# Mutating a nanobody against a CHAD domain protein

An aspartate stands out on one helical face of the CHAD domain-containing protein from Phyllobacterium, placing a negative charge beside a stretch of leucines and valines. That protein is the target here, and the binder is a nanobody.

Target sequence: MLDPLERKALKRGRRFHRLRPEARHRLRITLKKLRCSAEFFLPLYANQASTRKYLKQLSRLQDALGKANDIRTTRTLLSDVREHVDSPGVHRAIGAVIGWQGHIEPAGARRLNNSWRKFRRTAPFWPC

Starting binder: QVQLQESGGGLVQAGGSLRLSCAASGTISRNSLTGWYRQAPGKEREFVAAIINNIIILYADSVKGRFTISRDNAKNTVYLQMNSLKPEDTAVYYCAVFQYDERGNELEVYWGQGTQVTVSS

Backbone model:
């Protein structure tokens, strides 16, 4: 059961740095299923160092993907709110938030790509 | 559907303080903006403060350092603590929630009925 989920995750993660929001969403769903399934089987493999390493890298990847999604959804929400509100103060405040997110985005993108690479290189802890 | 009820308004002398509350009925999305706006007589409604996704807090320049917005998620309530009040803060204060519909396609806005704040000289 874990092998099909991992294969699907790796397939959906092809060209990870080029994934569009919809493809990232599908990958996040697959990784959540993989994490839940892996945790269900954790008691059988808890004494292996590979088990902790795998779950650590999976968790780091899920967190990084979650943060990137939160930044994207916040930016979209603020842009839409700005169209509903005609106030210079609101426009200035929202613009500052969006600008700050754009400033930090390149480093965040590198961190996200690194977390995918590390996860992809981490061997599963379960027998195939 | 979200319904909003403001409270805590009243008459206060300049330099005084008031705490406004906005109690929400219904579900407020995690991806939402909840905030305070105000409207003085003869003027357009203007932004005061907001909490976005329970993380980002925004203030209008005119209230920075004097007003503090906060949220109690257990009570589904947003607060506006207003200190060092000035006569120019006199207005009807409205609570608002901006969030997407269930499909995630259309931004919806919910307004409360407003609470009067009057700051005397």
């Amino acid at each position: 059961m874990l092998d099909p989920l991992e294969r699907k995750a790796l397939k959906r993660g092809r060209r990870f740095h080029r994934l569009r929001p919809e493809a990232r969403h599908r990958l996040r769903i697959t990784l959540k299923k993989l994490r839940c399934s892996a945790e269900f089987f954790l008691p059988l493999y808890a004494n292996q160092a590979s088990t902790r390493k795998y779950l650590k890298q999976l968790s780091r990847l899920q967190d990084a993907l979650g943060k990137a999604n939160d930044i994207r959804t916040t930016r979209t929400l603020l842009s839409d709110v700005r169209e509903h509100v005609d106030s210079p103060g609101v426009h200035r405040a929202i613009g500052a938030v969006i600008g700050w997110q754009g400033h930090i985005e390149p480093a965040g993108a590198r961190r996200l790509n690194n977390s995918w690479r590390k996860f992809r290189r981490t061997a599963p802890f379960w027998p195939c | 559907q979200v319904q909003l009820q403001e409270s805590g308004g009243g008459l206060v002398q300049a330099g005084g303080s008031l705490r406004l509350s906005c109690a929400a009925s219904g579900t407020i999305s995690r991806n939402s903006l909840t905030g305070w706006y105000r409207q003085a007589p003869g003027k357009e409604r203007e932004f005061v403060a907001a909490i976005i996704n329970n993380i980002i807090i925004l203030y209008a320049d005119s209230v920075k350092g004097r007003f503090t917005i906060s949220r109690d998620n257990a009570k589904n309530t947003v607060y506006l603590q207003m200190n060092s009040l000035k006569p120019e803060d006199t207005a009807v204060y409205y609570c608002a929630v901006f969030q997407y519909d269930e499909r995630g396609n259309e931004l919806e806005v919910y307004w409360g009925q407003g609470t009067q704040v009057t700051v005397s000289s």

Every structure and binding outcome below comes from computation, and nothing has been measured. Residues are numbered sequentially along each chain, not by an antibody scheme.

The aspartate is target D80, initially contacted by Y100 and L107 in the binder's third binding loop, CDR3. In CDR2, binder I52 rests against target L78, while binder I56 and L58 meet target V97. Each mutant is made from the running best and compared with it.

## L107D

What happens to predicted binding when the binder carries L107D?

Result: Binding is predicted to deteriorate. The CDR3 leucine lies against target D80, V81 and H84, whereas the aspartate mutant cannot be placed reliably. Lost nonpolar contact and repulsion from D80 are plausible causes. The starting design remains the running best.

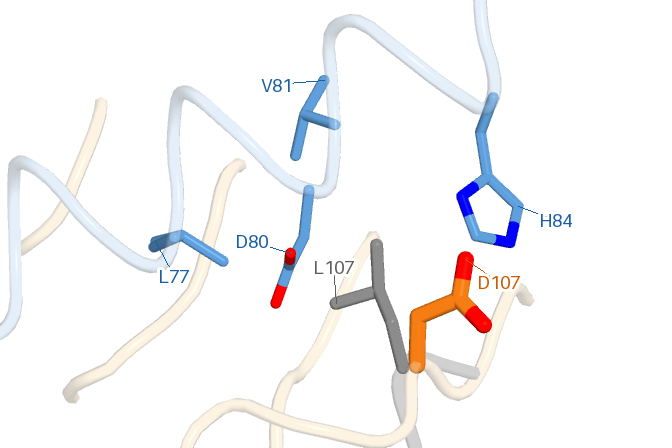
L107D laid onto the earlier pose, with the old side chain gray, the new one orange, and target L77, D80, V81 and H84 blue. The close-ups each come from a single predicted structure, whose polar contacts are dashed; only those that persist from model to model count as bonds in the text.

## N31I

Would N31I tighten or loosen the modelled grip on the target?

Result: Tighten it, the prediction says. In CDR1, asparagine only grazes target T73 and L77, but isoleucine settles against D70, T73 and T74, perhaps suiting the threonines' methyl groups. Binder Y100 gains contact with target T73 and T76, although some packing around target D80 and V81 goes. N31I is carried forward.

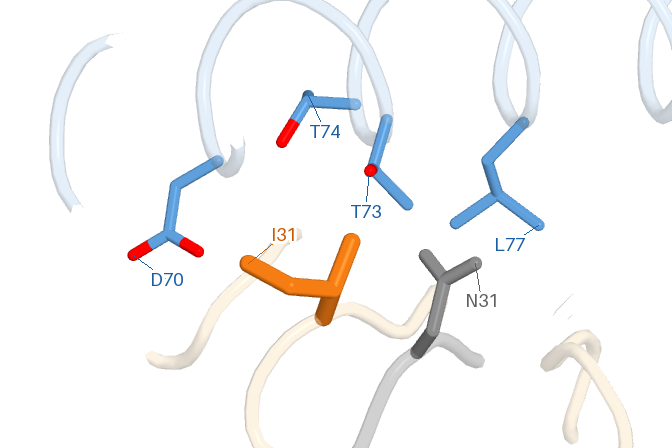
N31I beside target D70, T73, T74 and L77.

## R103K

Does R103K make this binder stickier in the model?

Result: No, it is predicted to be about equally sticky. Neither arginine nor lysine keeps a consistent target contact from this CDR3 position, and the swap preserves the positive charge. The running best is unchanged.

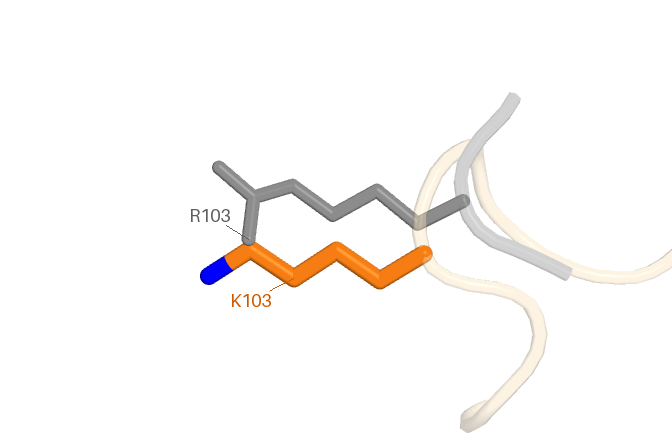
R103K, with no target residue near enough to draw.

## Y100L+R103K+V109R

How does computed binding respond to Y100L+R103K+V109R?

Result: Binding is predicted to improve. In CDR3, V109 hardly reaches target H84, while its arginine replacement forms a salt bridge with target D80. Leucine at 100 still lies against target T73 and T76 but gives up tyrosine's hydrogen bonds, including the one to D80. Binder K103 merely brushes target H25.

The pose also shifts, bringing binder F47 against target V81 and V85, and binder L58 from target A93 to I94. The salt bridge is an appealing explanation, but no mutant isolates it. All three mutations are carried forward.

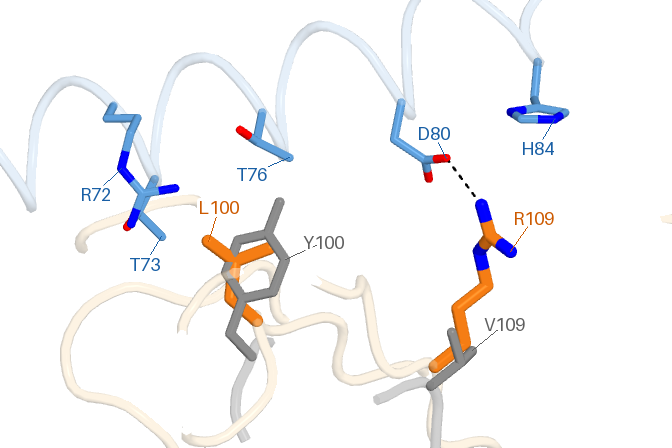
Y100L and V109R, with the old binder laid onto the new pose, near target R72, T73, T76, D80 and H84.

## E102H

Would E102H strengthen or weaken the predicted hold?

Result: Weaken it, according to the model. Both residues hydrogen-bond to target H25 through the CDR3 backbone, so the contacts do not explain the decline. Losing a negative charge near the target's arginines may matter. The running best keeps E102.

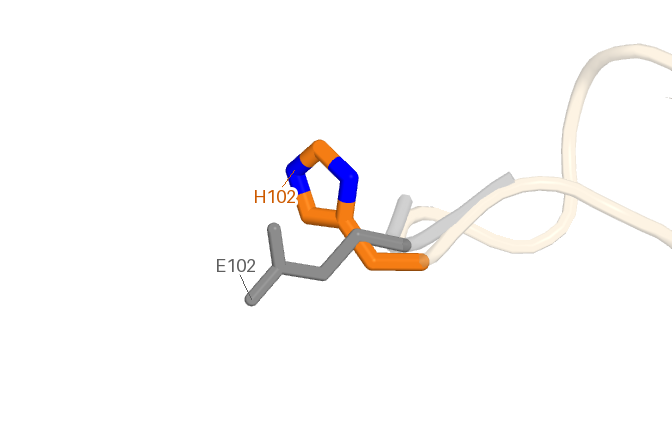
E102H, with no target residue within drawing range.

## L107N

Is the binder expected to be stickier with L107N?

Result: No, it is predicted to be far less sticky. Asparagine hydrogen-bonds to target D80 where leucine packed against it, and target V81 trades binder F47 for binder L33. The new bond may not repay the cost of stripping water from a polar group and losing leucine's nonpolar surface. L107 stays.

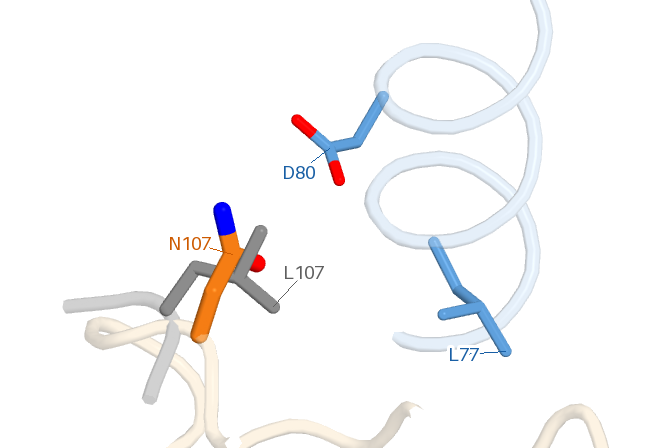
L107N next to target L77 and D80.

## S32A+G104Y+N105T

What becomes of modelled binding with S32A+G104Y+N105T?

Result: Binding is predicted to stay about level. CDR1 position 32 only skims target L77 either way. In CDR3, tyrosine keeps glycine's backbone hydrogen bond to target R72 and adds contact with target N69, while threonine sits more firmly against target E22 than asparagine did. These added contacts bring no clear net gain, and none of the mutations is kept.

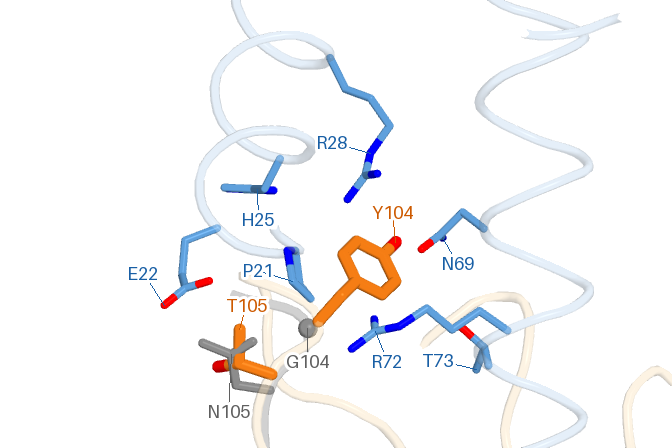
G104Y and N105T among target P21, E22, H25, R28, N69, R72 and T73.

## I52W

Would I52W tighten or loosen the computed grip?

Result: Loosen it greatly, by prediction. This CDR2 isoleucine nestles against target L78, and with tryptophan no dependable binding arrangement emerges. Both are hydrophobic, so the likely trouble is fitting a broad ring into that space. The running best retains I52.

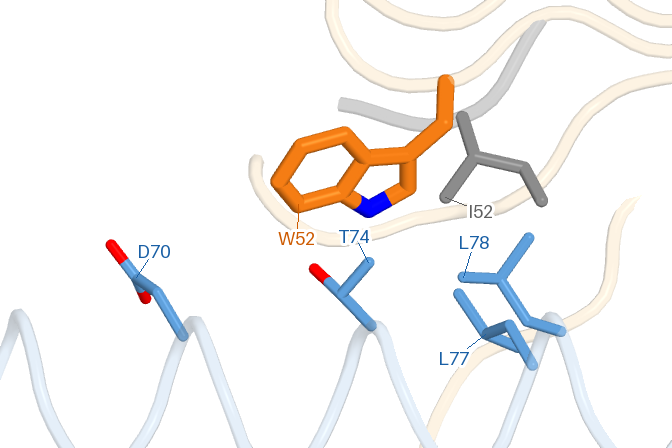
I52W laid onto the earlier pose, near target D70, T74, L77 and L78.

## I56Q

Does I56Q make the modelled binder stickier?

Result: No, much weaker binding is predicted. In the running best, I56 of CDR2 also leans on target L78. With glutamine, the binder's placement becomes uncertain, suggesting that a polar amide is a poor partner for this greasy patch. I56 is retained.

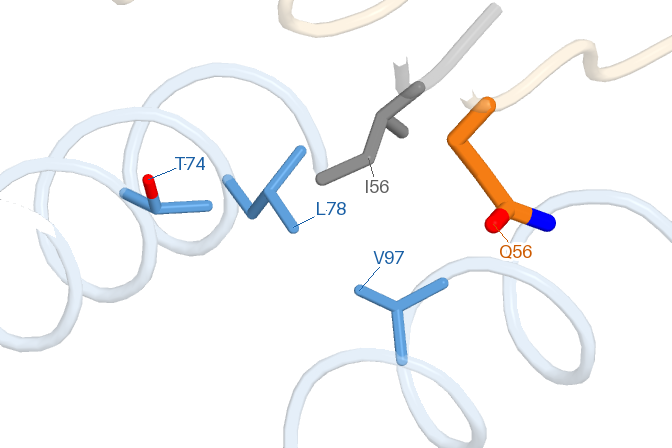
I56Q with target T74, L78 and V97.

## R30Y

What happens to predicted binding when the binder carries R30Y?

Result: Binding is expected to deteriorate sharply. The CDR1 arginine makes a salt bridge with target D70, and the tyrosine mutant finds no convincing position on the target. A neutral ring cannot replace that charge pairing, which probably helps anchor the loop. R30 stays.

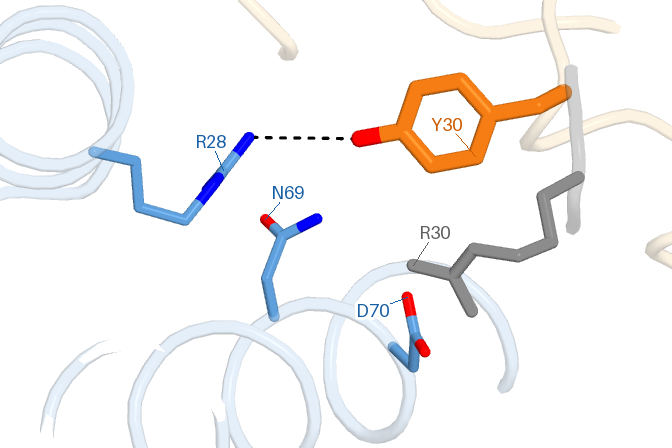
R30Y near target R28, N69 and D70.

## I31R+L33I+L100Y

Would I31R+L33I+L100Y firm up or relax the predicted hold?

Result: The predicted hold becomes far looser. Beforehand, binder I31 contacts target D70 and T73, binder L33 lightly touches target L77 and V81, and binder L100 meets target T73 and T76. Afterward, the complex is too uncertain to assign contacts. Arginine may fit isoleucine's niche poorly, or the restored tyrosine may not suit the shifted pose, but the effects cannot be separated. All three are dropped.

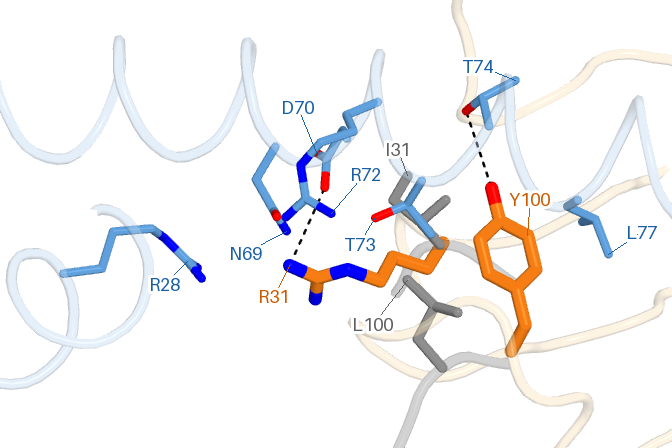
I31R and L100Y among target R28, N69, D70, R72, T73, T74 and L77.

## I52L

Does the model find the binder stickier with I52L?

Result: No, it is computed to be far less sticky. Leucine matches isoleucine in size but branches differently, and even this swap beside target L78 leaves the binder without a reliable pose. Together with I52W, it suggests that this position depends on shape as well as hydrophobicity. I52 stays.

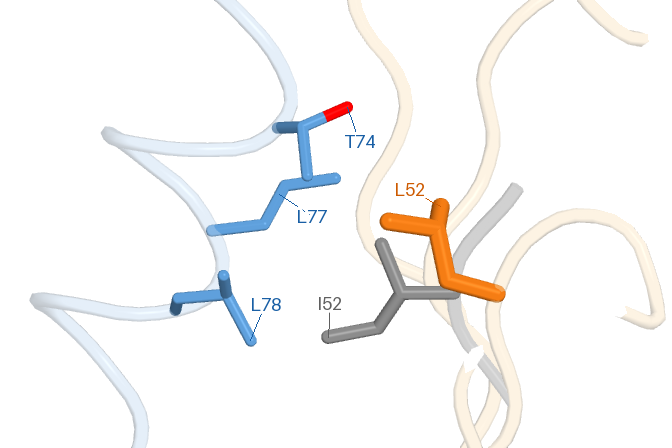
I52L laid onto the earlier pose, beside target T74, L77 and L78.

## L107H

How does predicted binding change with L107H?

Result: It is expected to deteriorate. Histidine lies against target D80 just as leucine does, but binder F47 loses touch with target V81. Aspartate, asparagine and histidine all fall short here, implying a preference for a nonpolar side chain despite the neighboring charge. The running best keeps L107.

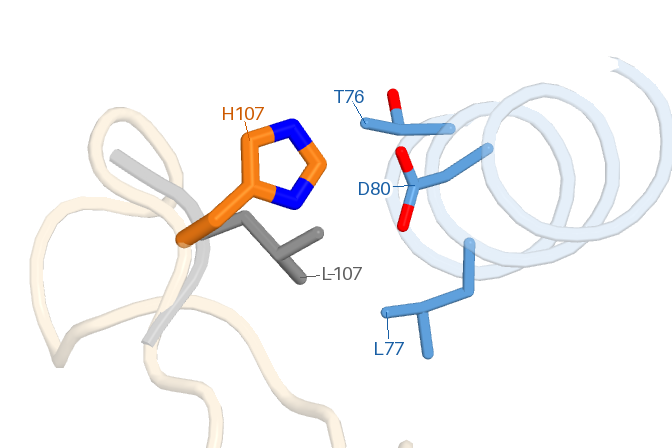
L107H alongside target T76, L77 and D80.

## G104A

Would G104A tighten or loosen the modelled grip?

Result: Tighten it, in the prediction. Glycine's backbone hydrogen bond to target R72 disappears, and alanine only grazes target E22. Nearby, however, binder E102 gains a salt bridge with target R28, plus packing and a hydrogen bond with target H25. Alanine may restrict CDR3 to a shape that presents the glutamate better. Although binder F47 loses contact with target V90, G104A is carried forward.

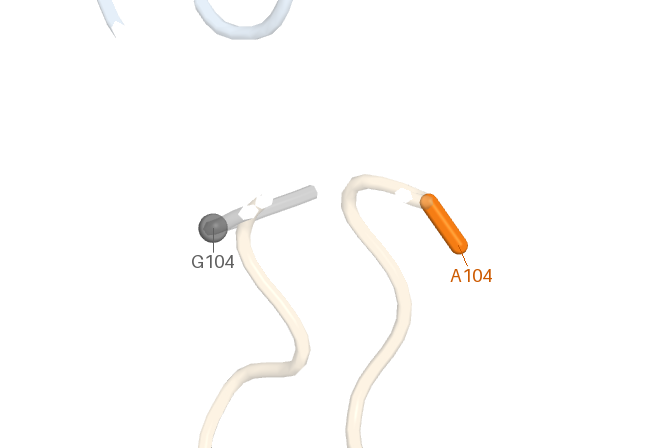
G104A, with the old binder laid onto the new pose and no target residue close enough to draw.

## F98T

Is a stickier binder predicted with F98T?

Result: Yes, the model makes it stickier. At the base of CDR3, phenylalanine presses on target D80, whereas threonine meets target L77. Binder L33 also reaches L77, and the binder's framework Y37 rests against target H84 and hydrogen-bonds to it. Removing the bulky ring may let these surfaces settle together, though binder F47 and D61 lose contact with target V81 and S87, respectively. F98T is carried forward.

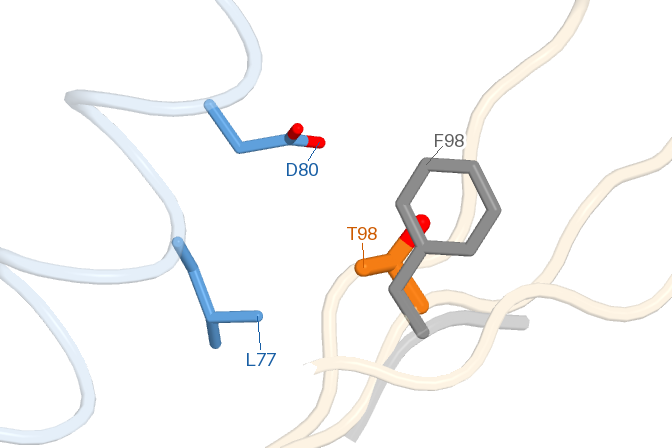
F98T beside target L77 and D80.

## E102N

What happens to computed binding when the binder carries E102N?

Result: Binding is predicted to remain roughly level. Asparagine keeps this CDR3 position against target H25 but gives up glutamate's hydrogen bonds to target H25 and N69 and its salt bridge with target R28. A new hydrogen bond to target R72 may compensate. Negative charge thus seems dispensable, and the earlier E102H decline may owe more to shape. The running best keeps E102.

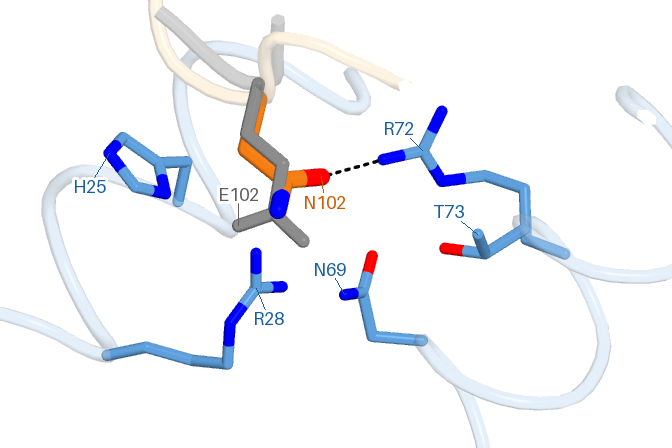
E102N among target H25, R28, N69, R72 and T73.

## The resulting design

The best design overall carries N31I+F98T+Y100L+R103K+G104A+V109R. It is predicted to bind far better than the starting nanobody, and its interface is modelled with confidence.

Final sequence: QVQLQESGGGLVQAGGSLRLSCAASGTISRISLTGWYRQAPGKEREFVAAIINNIIILYADSVKGRFTISRDNAKNTVYLQMNSLKPEDTAVYYCAVTQLDEKANELERYWGQGTQVTVSS

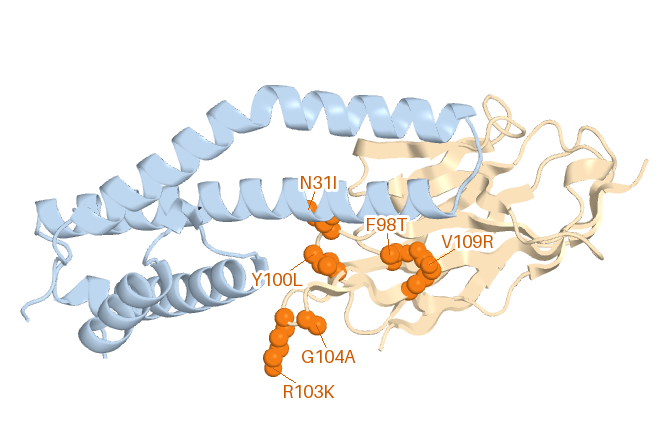
The whole final complex, with the target pale blue, the binder pale orange, and side chains that differ from the start as orange spheres.

## What does this target want from a binder?

The predictions favor a closely fitted nonpolar center. Binder I52 and I56 cover target L78, binder L33 and T98 meet target L77, and binder F47 and L58 extend the patch to target V85, V90 and I94. Isoleucine is preferred to asparagine at binder position 31, threonine to phenylalanine at 98, and leucine to every polar replacement tried at 107.

Around that center, the favored design pairs the target's aspartates with arginines: binder R30 with D70, and binder R109 with D80, though R109 is tested only alongside other mutations. In CDR3, the predictions favor alanine over glycine at 104 and accept either glutamate or asparagine as a hydrogen-bonding side chain at 102.

They argue against reshaping binder I52, even to leucine, against polar residues at 56 or 107, and against tyrosine at 30 or histidine at 102. Across this surface, the modelled fit of a side chain appears to matter more than added bulk or an extra hydrogen bond.